# Mutating a minibinder against a Bacteriovoracales lipoprotein

The target was a putative lipoprotein from Bacteriovoracales, or possibly one domain of it. Its binding site combined hydrophobic helical surfaces with β-strands bearing nonpolar and charged side chains.

Target sequence: MNKLIIVFASILLATSCTKKLGPEETLREFIDYRFTSNQSAEKIMSFLDGDILEETQEMKDEELKQFLETEKFKKNSFKVVHSNCNADKCFLTYVLKYVETKEEEKSETEVKKIAELRKVDENTWKIFDITNVKTYIENKETIGDK

Starting 81-residue binder: NPPPPFRLDMFLDDDEESEIEQLIDIYARSGGMSDEEAAAEIDQLDDEQLVQLVKFLRKNRGNPDAVFAEISEVLEEAAQQ

Computed backbone of the complex, before any changes:
């Protein structure tokens, strides 16, 4: 007398296809992180590679402290306005707008930059360079008696 | 004394020229043209060409003549495309 117990283990293989961040999504995550209140050099470096990583690792304590102090900035918008990509390398031109509060003054700043990203493994892009294209500063008003 | 602006800094450097502005200044002065004329020529370059020039600038800051020559060479190549 054979009793056949068929246990269908639903092997839903949701394995394998790791959703990978593309170059633009990687850049956006980096930018978004830089506006959080919980800055760490280790987290910043996790986005970087090449000479820009090395430069970050070589920051003196005073440079690093200034670089990690982001509470005076508030992001307004971030937009990639141009991309030039191949399979392993992307140049992303972006516009970032933010408000800086300094010495009781607010100013809105717009920067245009080119990020160079390269694919370092099948699922990972890193930032290899950021080039400053243009900076526009527009004072909004003094923070004060109002 | 604060360090010079750092290219990784995604925020504004309060009083610093951008690297592209530095290229424009060198090209204008060495080429005998206005900043506006130099900017218009450099604005024709694509992103990779601009980054190539910025990397060259970083390695050659003490040699504006070499930077001018490189800008001129890249612009000539762009015009032939």
């Amino acid at each position: 007398m054979n009793k056949l117990i068929i246990v269908f283990a639903s092997i839903l293989l949701a394995t394998s296809c790791t959703k990978k961040l593309g170059p633009e999504e990687t850049l956006r995550e980096f930018i978004d992180y830089r506006f959080t209140s919980n800055q760490s050099a280790e987290k910043i470096m996790s986005f970087l590679d090449g000479d820009i990583l090395e430069e970050t690792q070589e920051m003196k304590d005073e440079e690093l402290k200034q670089f990690l102090e982001t509470e005076k900035f508030k992001k307004n918008s971030f937009k990639v306005v141009h991309s030039n990509c191949n399979a392993d390398k992307c140049f992303l031109t972006y516009v970032l707008k933010y408000v800086e509060t300094k010495e009781e003054e607010k100013s809105e700043t717009e920067v245009k930059k080119i990020a160079e990203l390269r694919k370092v493994d099948e699922n990972t892009w890193k930032i290899f360079d950021i080039t400053n294209v243009k900076t526009y500063i527009e004072n909004k008003e003094t923070i004060g008696d109002k | 004394n604060p360090p010079p602006p750092f290219r990784l800094d995604m925020f504004l450097d309060d009083d610093e020229e951008s690297e592209i502005e530095q290229l424009i200044d060198i090209y204008a002065r060495s080429g005998g043209m206005s900043d506006e004329e130099a900017a218009a020529e450099i604005d024709q370059l694509d992103d990779e060409q601009l980054v190539q020039l910025v990397k060259f600038l970083r390695k050659n800051r003490g040699n504006p003549d070499a930077v001018f020559a490189e800008i001129s060479e890249v612009l000539e190549e762009a015009a032939q495309q």

The binder laid an N-terminal loop across the helices and neighbouring strands, while its third helix rested on the strands. All structures and binding changes here came from computational prediction, with nothing measured at the bench.

## Leucine 8 to glutamate

Binder Leu8, in the loop, lay against target Leu48, Ile52 and Phe67. Glutamate left predicted affinity about the same. It found no lasting partner, suggesting that the leucine's packing was dispensable, and the parent sequence stood.

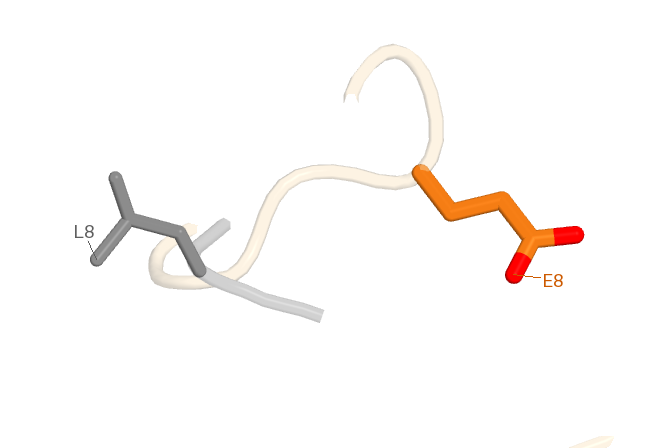
Leucine 8 to glutamate, with the old side chain gray and the new orange; target residues, otherwise blue, are too distant to appear. Throughout, dashed lines are the polar contacts of just the one model drawn; a bond that most other predictions lack is treated as absent in the text.

## Aspartate 14 to proline, lysine 55 to arginine

Binder Asp14 had no stable contact, while Lys55 in the third helix paired with target Glu116, close to Arg118 and Asp129. Predicted binding hardly moved, and neither mutation was kept. Pro14 reached target Ile137 and Arg55 paired with Asp129, perhaps an even exchange of salt bridges.

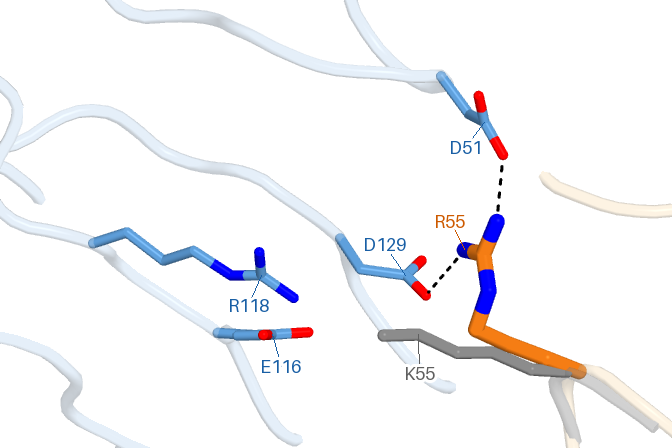
Lysine 55 to arginine, with target Asp51, Glu116, Arg118 and Asp129.

## Aspartate 9 to serine, phenylalanine 11 to tyrosine

Binder Asp9 touched target Phe67, and Phe11 sat among Arg34, Phe35, Thr70, Phe73 and Tyr98. This candidate was predicted to strengthen binding and became the parent sequence.

The loop rearranged: Ser9 hydrogen-bonded to target Lys113 and the Ile130 backbone, Tyr11 moved to Phe67, and binder Leu12 took over Arg34 and Thr70. The new hydrogen bonds may have anchored the loop, though neither mutation can be credited alone.

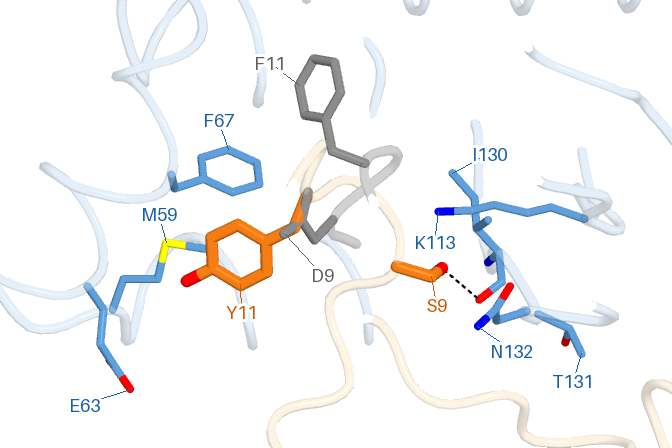
Aspartate 9 to serine and phenylalanine 11 to tyrosine, with target Phe67, Lys113 and Ile130.

## Glutamate 19 to tyrosine, valine 54 to alanine

Binder Glu19, in the first helix, hydrogen-bonded to the backbone of target Asn132, and Val54 touched Thr131. Predicted affinity fell sharply. Ala54 still met Thr131, but Tyr19 only grazed that strand, and binder Arg7 lost its salt bridges to target Glu55 and Asp129. Losing the bonds to Asn132 plausibly loosened the adjoining loop.

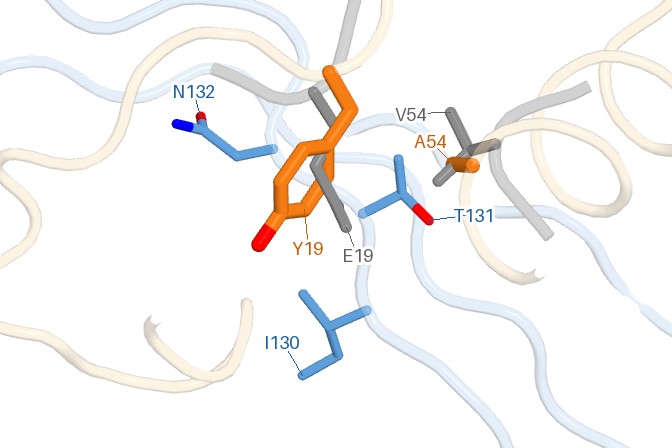
Glutamate 19 to tyrosine and valine 54 to alanine, with target Ile130, Thr131 and Asn132.

## Leucine 50 to arginine, arginine 58 to glutamine

In the binder's third helix, Leu50 covered target Ile114, while Arg58 paired with Asp129 and hydrogen-bonded to the Ile130 backbone. Together the mutations were predicted to weaken binding greatly. The binder could not be placed reliably; charge on a hydrophobic patch and a forfeited salt bridge are both possible causes.

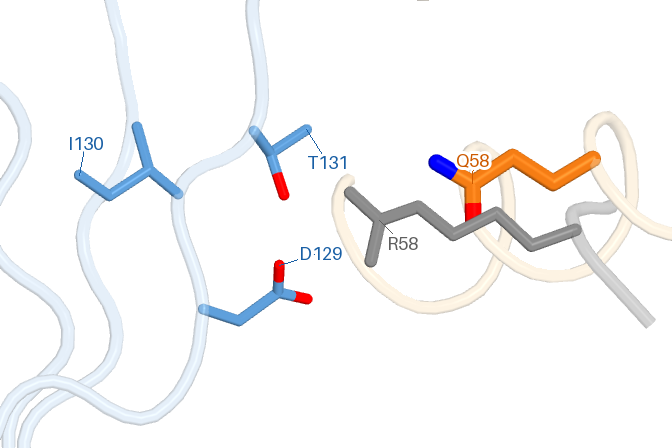
Arginine 58 to glutamine, with target Asp129, Ile130 and Thr131.

## Aspartate 14 to tyrosine, valine 51 to tyrosine

Binder Asp14 brushed target Tyr98, and Val51 nestled against Phe91 and Ile114. A steep fall in predicted affinity followed, leaving the pose uncertain. Tyrosine may have been too large for the valine's space.

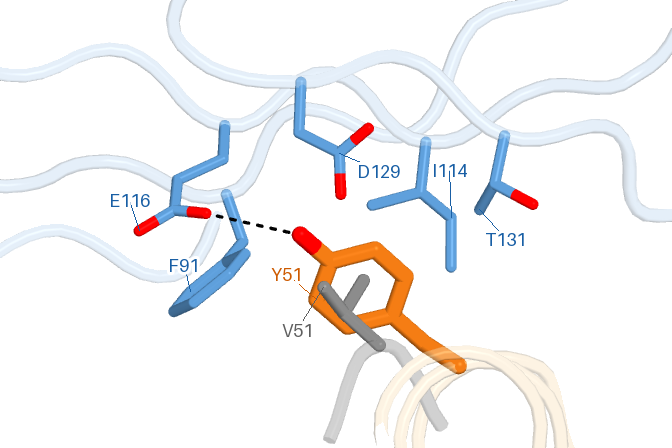
Valine 51 to tyrosine, with target Phe91, Ile114 and their neighbours.

## Tyrosine 11 to methionine, arginine 58 to tyrosine

Binder Tyr11 leaned on target Phe67, and Arg58 held Asp129 and Ile130. This pair was predicted to diminish binding severely. No trustworthy complex emerged, but tyrosine cannot replace arginine's charge, which again cast suspicion on position 58.

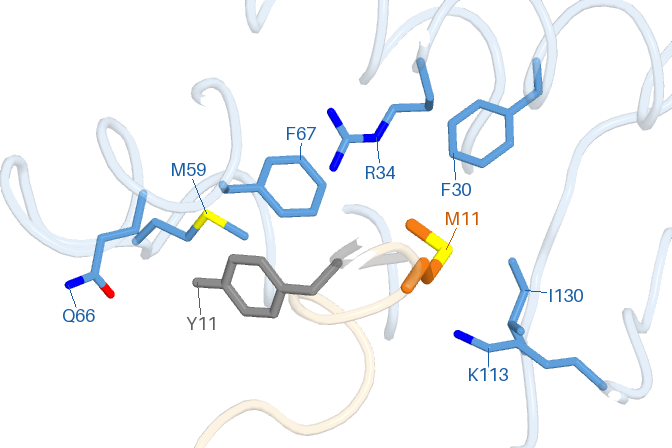
Tyrosine 11 to methionine, with target Arg34, Met59, Gln66 and Phe67.

## Aspartate 13 to threonine, glutamate 19 to glutamine

Binder Asp13 skimmed target Phe73 and Tyr98, while Glu19 bonded to Asn132. Predicted affinity fell. Thr13 settled against both rings and Gln19 preserved the hydrogen bonds, yet binder Arg7 lost its salt bridges. The local contacts do not explain the decline, although removing two negative charges may have mattered.

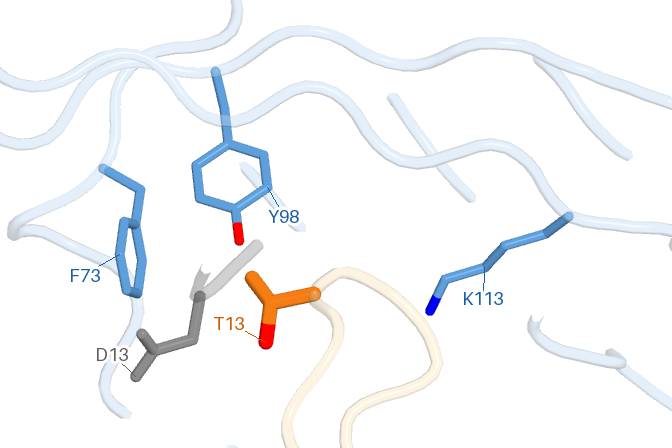
Aspartate 13 to threonine, with target Phe73, Tyr98 and Lys113.

## Glutamate 19 to asparagine, glutamate 48 to tyrosine

Binder Glu19 engaged target Asn132, and Glu48 in the third helix rested on Phe91. The candidate was predicted to bind far more weakly. Two acidic groups had again gone, but without a dependable pose the cause stayed open.

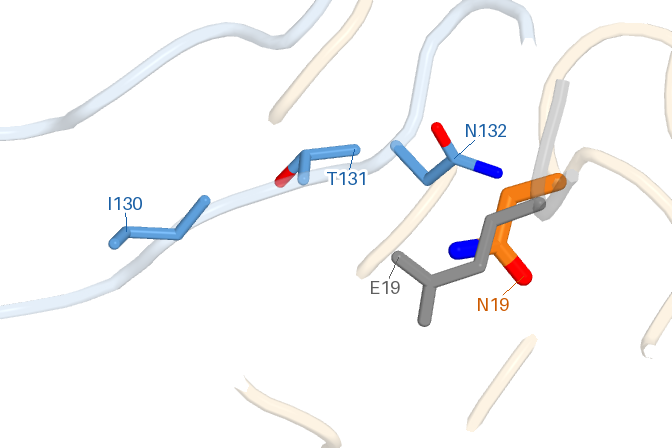
Glutamate 19 to asparagine, with target Ile130, Thr131 and Asn132.

## Glutamate 48 to isoleucine, arginine 58 to tyrosine

Binder Glu48 met target Phe91 and, farther along the helix, Arg58 met Asp129 and Ile130. Predicted affinity dropped heavily, with no convincing placement of the binder. Isoleucine might suit an aromatic neighbour, but any such benefit apparently could not offset losing the charged side chains.

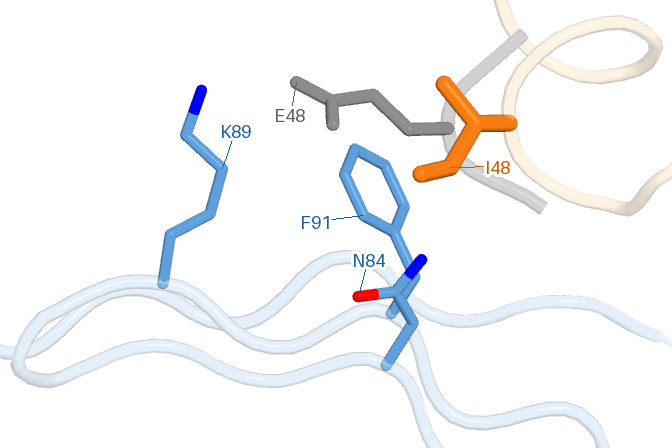
Glutamate 48 to isoleucine, with target Asn84, Lys89 and Phe91.

## Tyrosine 11 to arginine

Binder Tyr11, lying against target Phe67, was next mutated alone. Arginine was predicted to boost binding and entered the parent sequence. It kept the Phe67 contact, while binder Phe6 lost Met59 and Arg7 lost its bridge to Asp129. These contacts do not account for the gain; attraction to nearby target Glu63 is one possibility, though no salt bridge appeared.

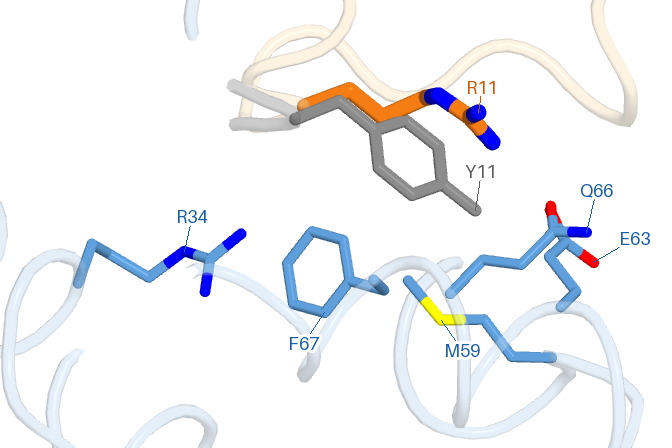
Tyrosine 11 to arginine, with target Met59, Glu63, Gln66 and Phe67.

## Aspartate 13 to glutamate, isoleucine 20 to valine

Binder Asp13 scarcely reached target Phe73 and Tyr98, and Ile20 touched Val133. Predicted affinity rose, and both mutations were carried forward.

Glu13 lay against Phe73 and formed a salt bridge with target Lys72, probably helped by its extra methylene. Val20 retained Val133 and added a backbone hydrogen bond to Asn132, while binder Asp15 gained bonds to target Tyr98 and Lys113. Either mutation could have driven the improvement.

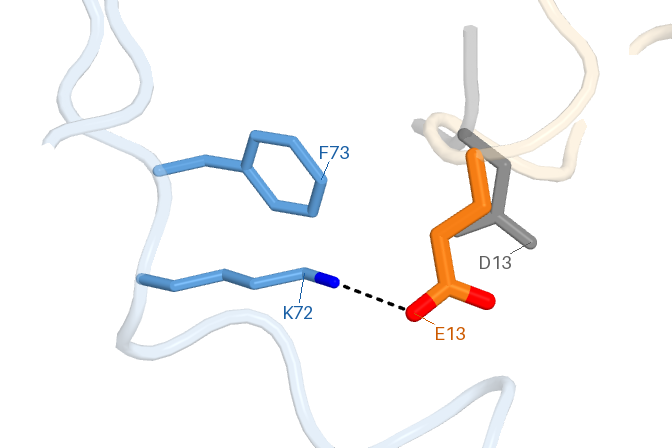
Aspartate 13 to glutamate, with target Lys72 and Phe73.

## Glutamate 16 to threonine, glutamate 19 to isoleucine

Binder Glu16 lay on target Ile137, and Glu19 still bonded to Asn132. The mutations were predicted to weaken binding drastically, and the pose became unreliable. Isoleucine's side chain cannot hydrogen-bond, which may have contributed.

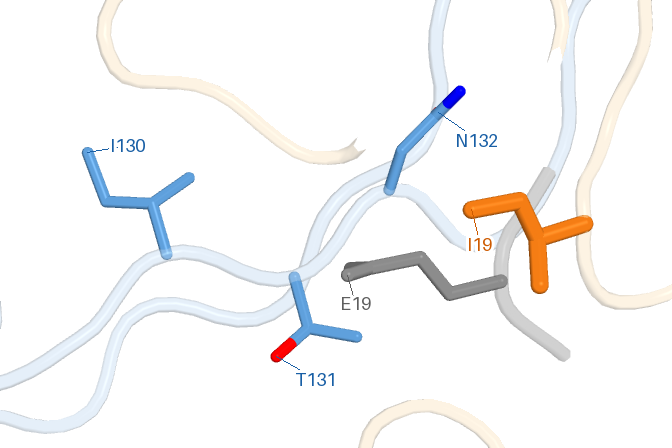
Glutamate 19 to isoleucine, with target Ile130, Thr131 and Asn132.

## Leucine 12 to glutamine, serine 18 to tryptophan

Binder Leu12 sat among target Phe35, Thr70, Phe73 and Tyr98, while Ser18 hydrogen-bonded to the Val133 backbone. Predicted affinity fell. Neither replacement held a contact, the binder shifted, and its Ser9 lost Lys113 and Ile130. Glutamine was probably too polar for the aromatic patch, or tryptophan too bulky beside the strand.

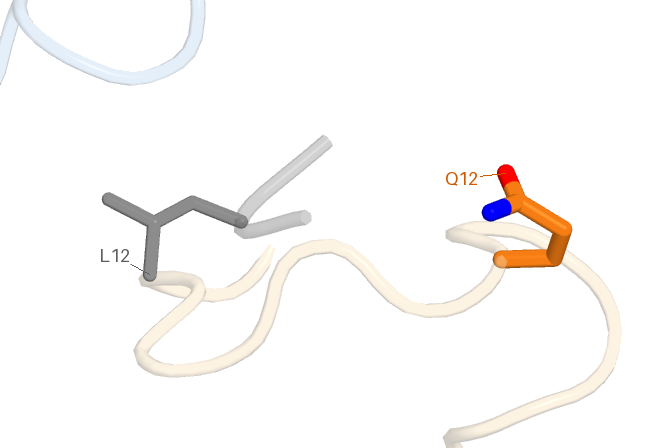
Leucine 12 to glutamine, with no target residue near enough to draw.

## Glutamate 19 to aspartate, aspartate 47 to alanine

Binder Glu19 held target Asn132; Asp47 hydrogen-bonded to His82 and touched Phe91 and Ile114. Predicted binding was essentially unchanged, so the parent sequence stayed. Asp19 preserved the Asn132 bonds, suggesting that a shorter acid sufficed. Ala47 kept only Ile114, so the His82 bond seemed expendable.

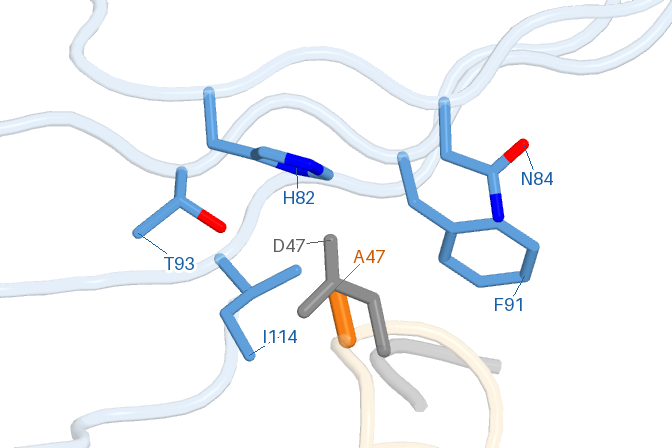
Aspartate 47 to alanine, with target His82, Phe91 and Ile114.

## Phenylalanine 6 to isoleucine, glutamate 19 to aspartate

Binder Phe6 by now only grazed target Glu55, while Glu19 remained on Asn132. Predicted affinity held level, and this candidate was also set aside. Ile6 touched target Glu63, and Asp19 again maintained the hydrogen bonds, consistent with either acid serving there.

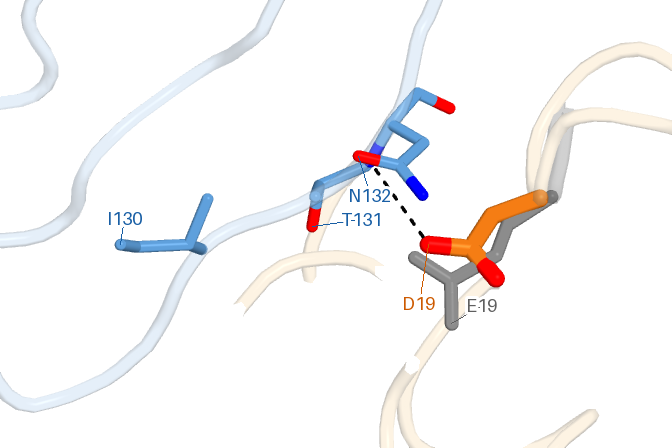
Glutamate 19 to aspartate, with target Ile130, Thr131 and Asn132.

## The final design and what the target wants

The best design carried aspartate 9 to serine, phenylalanine 11 to arginine, aspartate 13 to glutamate and isoleucine 20 to valine. It was predicted to bind far more strongly than the start, through a confidently modelled interface.

Final sequence: NPPPPFRLSMRLEDDEESEVEQLIDIYARSGGMSDEEAAAEIDQLDDEQLVQLVKFLRKNRGNPDAVFAEISEVLEEAAQQ

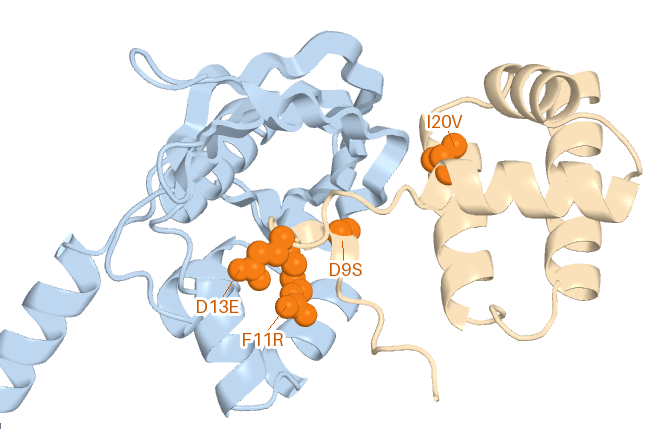
The final complex, with the target pale blue, the binder pale orange and mutated side chains as orange spheres.

In the binder's loop, the predictions favored a small polar residue at 9 beside target Lys113 and Ile130, arginine at 11 against Phe67, leucine at 12 in the aromatic patch, and glutamate at 13 reaching Lys72. Along target Asn132 and Val133, they favored serine at 18, an acid at 19 and valine at 20. In the third helix, they favored compact hydrophobic packing from position 51 onto target Phe91 and Ile114, and arginine at 58 facing Asp129.

Every candidate that removed the acid at 19, or replaced binder Glu48 or Arg58, lost predicted affinity. Such changes look best avoided, along with charge at 50, polarity at 12 and bulky rings at 18 or 51. Of these preferences, only arginine at 11 was isolated by a single mutation; the others were inferred from pairs.